# Nanobody interface with a Desulfuromonas flagellar operon protein

Target, a flagellar operon protein from Desulfuromonas (possibly a single domain of it): MATPAVRHAAKDVGTIRFSAHSRQRMLKRGVQFSAGQLARIEEALITLQHKGSRTSVVMVDGAALVVSVPQATVVTVVDQAGLRDQVFTNIDSAVFA

Starting nanobody (VHH): QVQLQESGGGLVQAGDSLRLSCAASGRFDRIDFMGWFRQAPGKEREFVAASDYRGYYADSVKGRFTISRNNAKNTVYLQMNSLKPEDTAVYYCVAFILFYNPVTGQRSLPVYWGQGTQVTVSS

The site centres on a hydrophobic strand surface made of target V57, M59, A94, V95 and F96. Around it lie the D61–G62 loop, a helix bearing Q80, L83 and R84, and a loop from Q86 to D92. The nanobody's CDR3 follows that longer loop, CDR1 and CDR2 meet the strands, and framework residues reach the helix.

The structures and every effect on binding described here are computed predictions, not measurements. Numbering is sequential along each chain and follows no antibody scheme. Each candidate makes changes to the reference, the best nanobody so far.

## The CDR3 strand

Under A50->G/R107->K/L109->V, the predicted affinity of the binder moves downward. In the reference, A50 in CDR2 touches target F96. In CDR3, R107 pairs its backbone with target N90 and I91, and L109 nestles among target V57, F88 and A94. The candidate has no reliable placement. Shorter side chains at 50 and 109 may leave gaps, but the three effects cannot be separated.

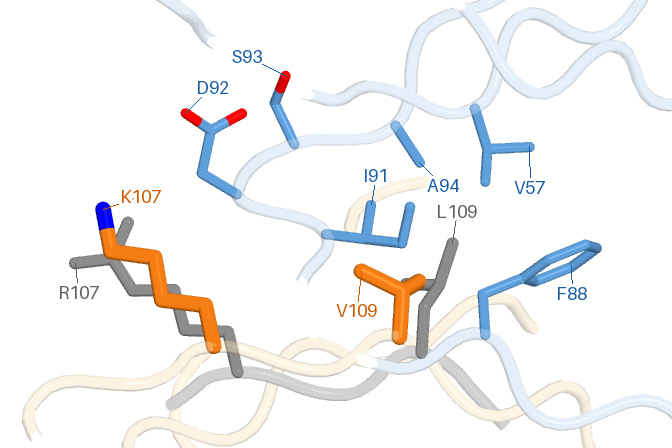
L109->V and R107->K near target V57, F88, I91, D92 and A94, with old side chains gray, new ones orange and target residues blue. The close-ups each come from a single predicted structure, whose polar contacts are dashed; the discussion ignores those that don't recur across predictions.

For the V111->H variant, predicted binding deteriorates sharply. V111 in CDR3 lies against target F88 and shares a backbone hydrogen bond with target Q86. With histidine, the binding mode becomes uncertain. A larger, more polar ring may fit poorly here, and the starting design remains the reference.

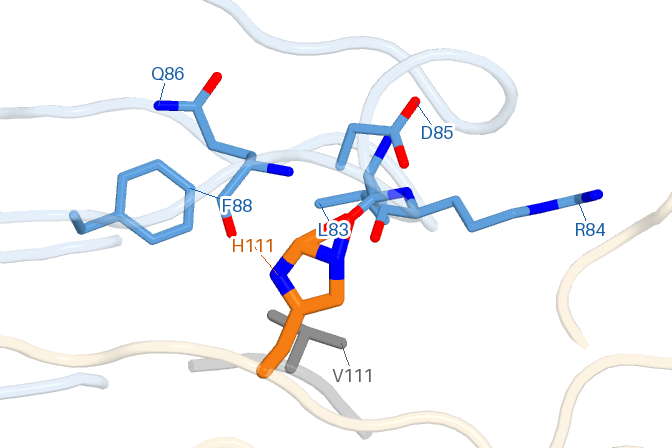
V111->H beside target L83, R84, Q86 and F88.

The model suggests that D32->I/S108->N leaves affinity higher than before. In CDR1, D32 only grazes target A94, whereas I32 rests against it. In CDR3, S108 makes little contact, while N108 meets target T89 and hydrogen-bonds to the backbone of target N90. The gain could come from replacing a charge beside a nonpolar surface, from the amide's longer reach, or from both. Both changes carry forward.

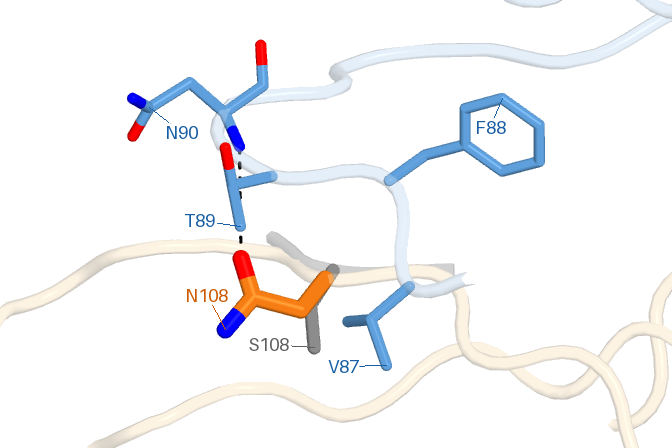
S108->N alongside target V87, F88, T89 and N90.

## CDR2 at target F96, CDR3 at the target loop

Carrying Y56->L, the binder is expected to attach much less firmly. Y56 in CDR2 leans on target F96, and with leucine no dependable complex emerges. Since leucine is also hydrophobic, the flat ring may be what matters. Y56 stays.

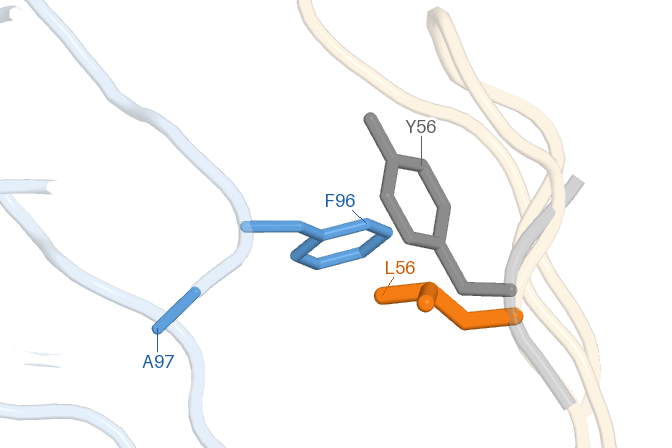
Y56->L next to target F96 and A97.

As a variant of the reference, P110->Y is a stronger predicted binder and replaces it. Both residues contact target V87 from CDR3, but tyrosine offers more surface and frees the backbone from proline's constraint, either of which could help. Elsewhere, framework R45 gains contact with target R84, while binder V111 loses its links to target Q86 and F88.

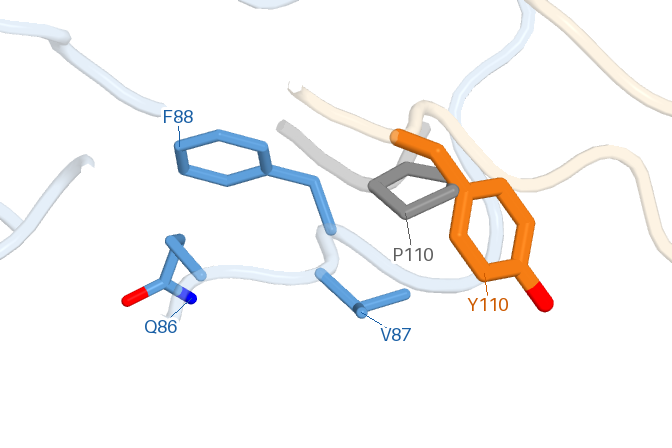
P110->Y beside target Q86, V87 and F88.

Under R107->I/L109->F, computed affinity moves steeply downward, and the pair is dropped. Reference L109 sits among target V57, F88, I91 and A94, and both changed positions supply backbone hydrogen bonds to the target loop. The candidate cannot be placed with confidence. Phenylalanine may crowd that hollow, or isoleucine may disturb the backbone pairing.

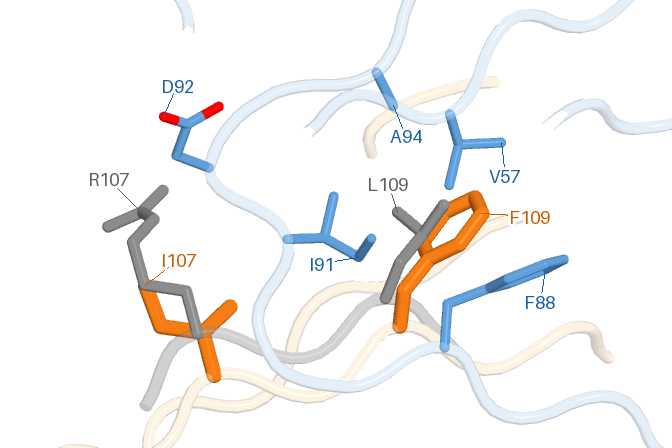
L109->F and R107->I with target V57, F88, I91, D92 and A94.

For the F28->T/Y56->H variant, modelled binding improves, and both changes join the reference. Position 28 in CDR1 has no lasting target contact with either residue. H56 keeps tyrosine's contact with target F96, which fits a preference for a flat ring. Framework F37 loses its contact with target Q80. None of this accounts for the gain or shows which change supplies it.

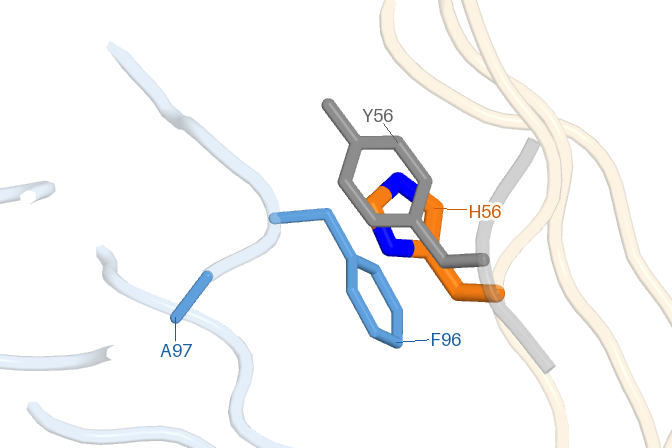
Y56->H next to target F96 and A97.

The model suggests that L109->R/Y110->E leaves affinity far lower than before, so neither is kept. In the reference, L109 fills its hydrophobic hollow and Y110 covers target V87. The new contacts are uncertain, but putting charges against these nonpolar surfaces probably carries a high cost in lost hydration.

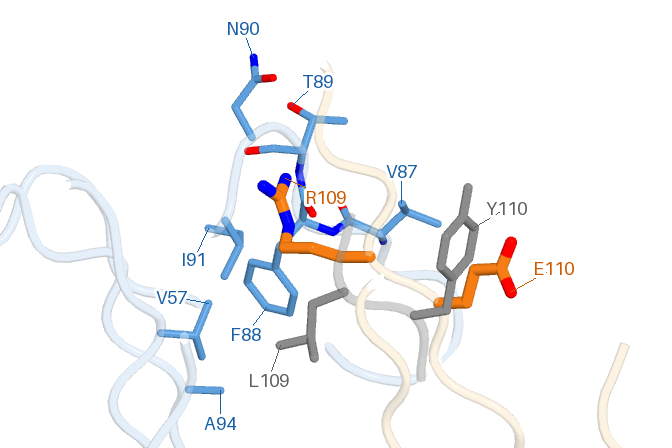
L109->R and Y110->E, laid onto the earlier design's pose, near target V57, V87, F88, I91 and A94.

## The hydrophobic strand surface and its neighbouring loop

Carrying F33->D/N108->S, the binder is predicted to attach much less firmly. F33 in CDR1 spans target M59, A94 and F96, while D33 reaches only the last of these. S108 merely brushes the target loop and lacks asparagine's hydrogen bond. The binder shifts: I32 leaves target A94, F47 loses its hydrogen bond to target Q80, and F37 trades target L83 for M59, D61 and F96. Lost hydrophobic cover and lost loop anchoring may both contribute, and the reference stands.

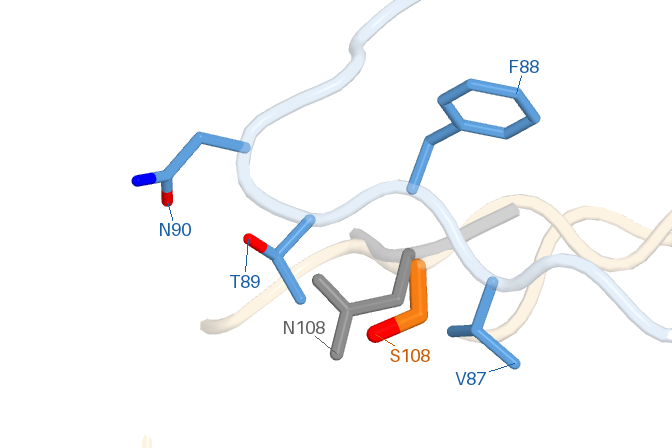
N108->S alongside target V87, F88, T89 and N90.

As a variant of the reference, F96->L/N108->I/Y110->F is a much weaker predicted binder and is set aside. The binder's own F96, in CDR3, contacts target M59 and L83, while N108 and Y110 hold the target loop. The candidate finds no well-defined position. Isoleucine cannot make asparagine's side-chain hydrogen bond, but the loss of a ring at 96 or a hydroxyl at 110 may also matter.

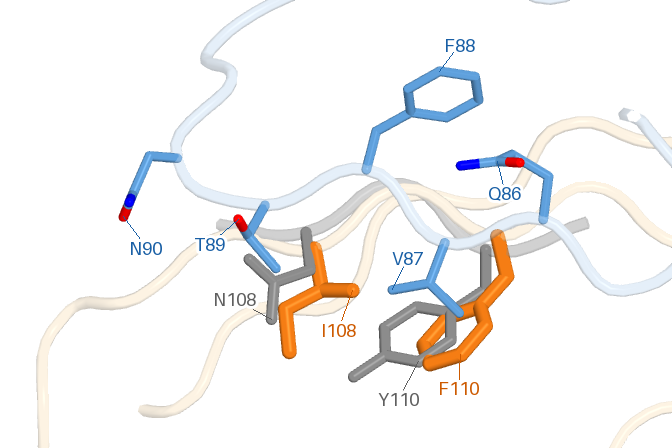
N108->I and Y110->F along target Q86 to N90.

Under Y57->H/L109->T, expected affinity falls a long way, and the reference is retained. Binder Y57 in CDR2 has no consistent target contact, whereas L109 lies deep in the interface. With no trustworthy arrangement to inspect, the likelier cause is threonine, which is small and polar for the space among target V57, F88, I91 and A94.

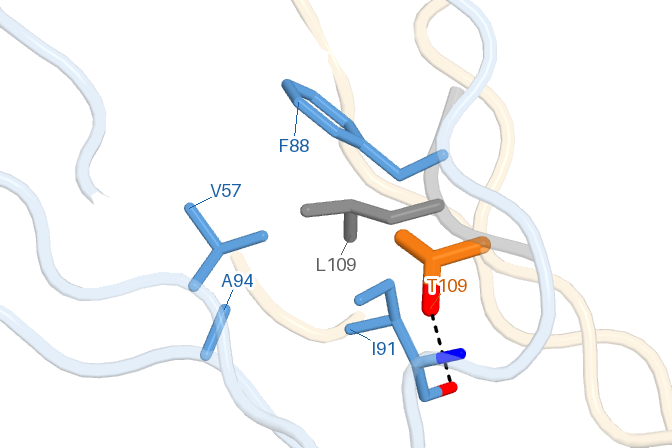
L109->T among target V57, F88, I91 and A94.

For the H56->I/Y110->W variant, predicted binding deteriorates greatly, and neither change is adopted. I56 still touches target F96, W110 still touches target V87, and binder R107 gains contact with target D92, so the contacts do not explain the loss. Removing the ring at 56 echoes the leucine result, though tryptophan's bulk could also be responsible.

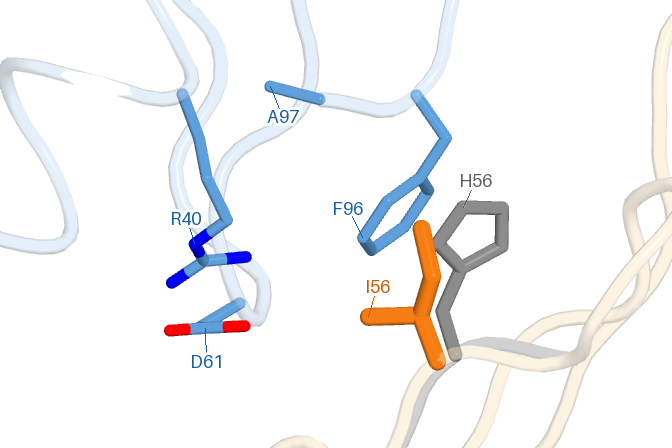
H56->I with target R40, D61, F96 and A97.

## CDR1, CDR3 and the edges of the interface

The model suggests that D29->G leaves affinity about where it was. Neither residue engages the target steadily from this CDR1 position, so removing the acid plausibly costs little. The reference keeps D29.

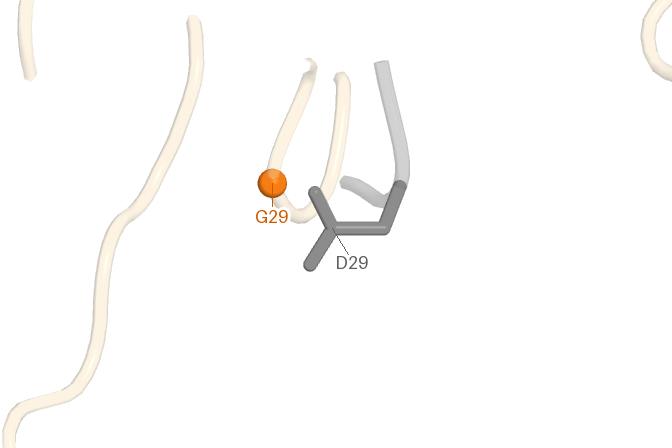
D29->G, with no target residue close enough to be drawn.

Carrying F33->V/N108->I/Y110->M, the binder is expected to attach far less firmly. V33 retains target F96 but loses target M59 and A94, I108 only skims the target loop, and M110 still meets target V87. New contacts from binder Y53 to target T47 and between the two F96 residues do not compensate. Framework F37, F47 and W113 each lose an interaction with the target helix. The damage appears spread across the interface, and the changes are discarded.

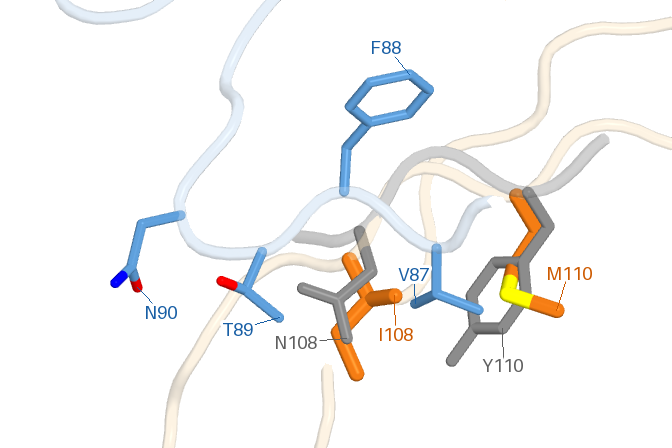
N108->I and Y110->M beside target V87, F88, T89 and N90.

As a variant of the reference, F33->Y/D52->N is a much weaker binder in the prediction and is not kept. Y33 contacts target V95 and F96 and hydrogen-bonds to the latter's backbone, but gives up target M59 and A94. In CDR2, N52 loses the faint contact that D52 has with target F96. The new hydrogen bond may be a poor trade for hydrophobic packing, although an effect of N52 cannot be excluded.

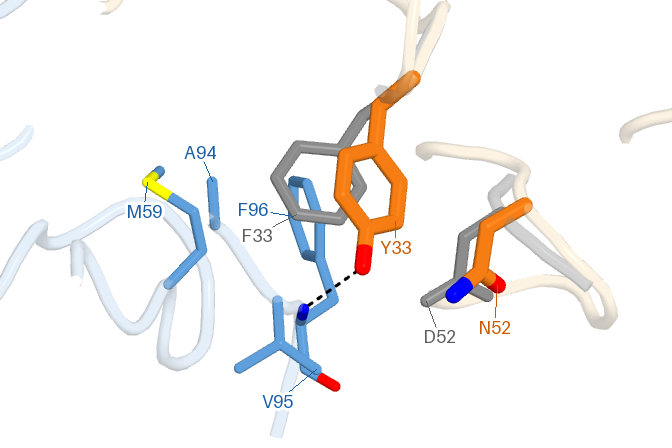
F33->Y and D52->N near target M59, A94, V95 and F96.

Under I97->V/F99->E/N101->D, predicted affinity moves upward, and all three changes are kept. None of these CDR3 positions contacts the target consistently before or after, and framework W113 loses its hydrogen bond to the backbone of target L83. The contacts leave the gain unexplained. An indirect effect of loop shape or added negative charge is possible.

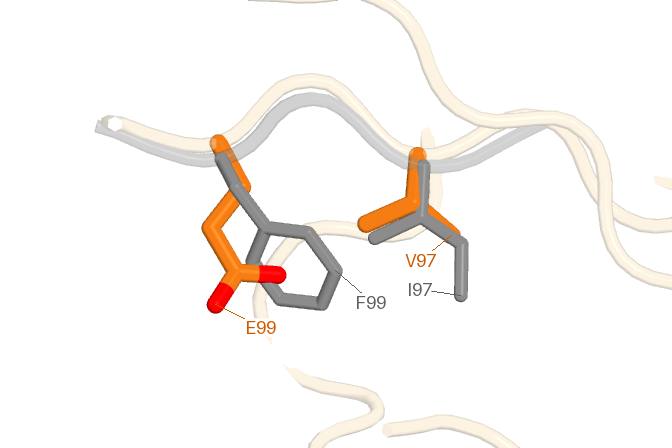
I97->V and F99->E, with no target residue close enough to be drawn.

## The whole interface

The best design overall carries F28->T/D32->I/Y56->H/I97->V/F99->E/N101->D/S108->N/P110->Y. It is predicted to bind far better than the starting nanobody, and its interface is modelled with confidence.

Final sequence: QVQLQESGGGLVQAGDSLRLSCAASGRTDRIIFMGWFRQAPGKEREFVAASDYRGHYADSVKGRFTISRNNAKNTVYLQMNSLKPEDTAVYYCVAFVLEYDPVTGQRNLYVYWGQGTQVTVSS

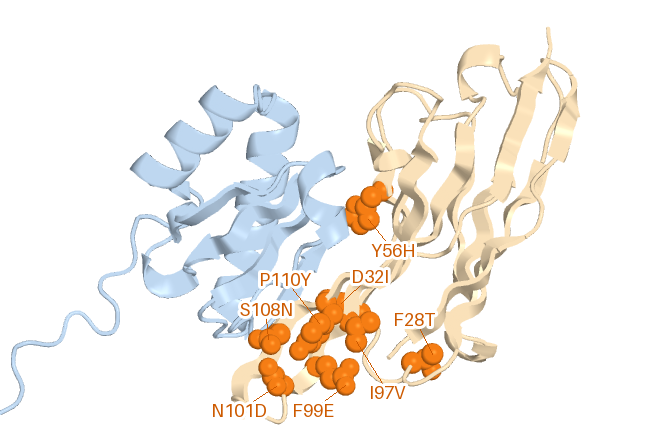
The final complex, with the target pale blue, the binder pale orange and side chains that differ from the start as orange spheres.

Over the target's strands, the predictions favor hydrophobic and aromatic cover. Binder F33 spans target M59 and A94 to F96, supported by I32 on target A94 and binder F96 on target M59. Binder F47, A50 and H56 gather around target F96, and H56 also hydrogen-bonds to the backbone of target A97 in the final design. A flat ring, histidine or tyrosine, appears to suit position 56. Framework F37, R45 and W113 pack against the target helix.

Along the target loop, the predictions favor backbone pairing through binder 107 and 109, a hydrogen-bonding asparagine at 108, leucine in the hollow at 109 and tyrosine at 110 over target V87. Of the retained changes, only P110->Y shows its benefit in isolation.

The clearest things to avoid are leucine at binder 56 and histidine at 111, each unfavorable alone in the design where it is tried. Every candidate that replaces F33 or L109, or moves away from N108 or Y110, is also predicted to bind more weakly, though always with other changes present. The predictions leave more room for variation at positions that stay off the target, such as binder 28, 29, 97, 99 and 101.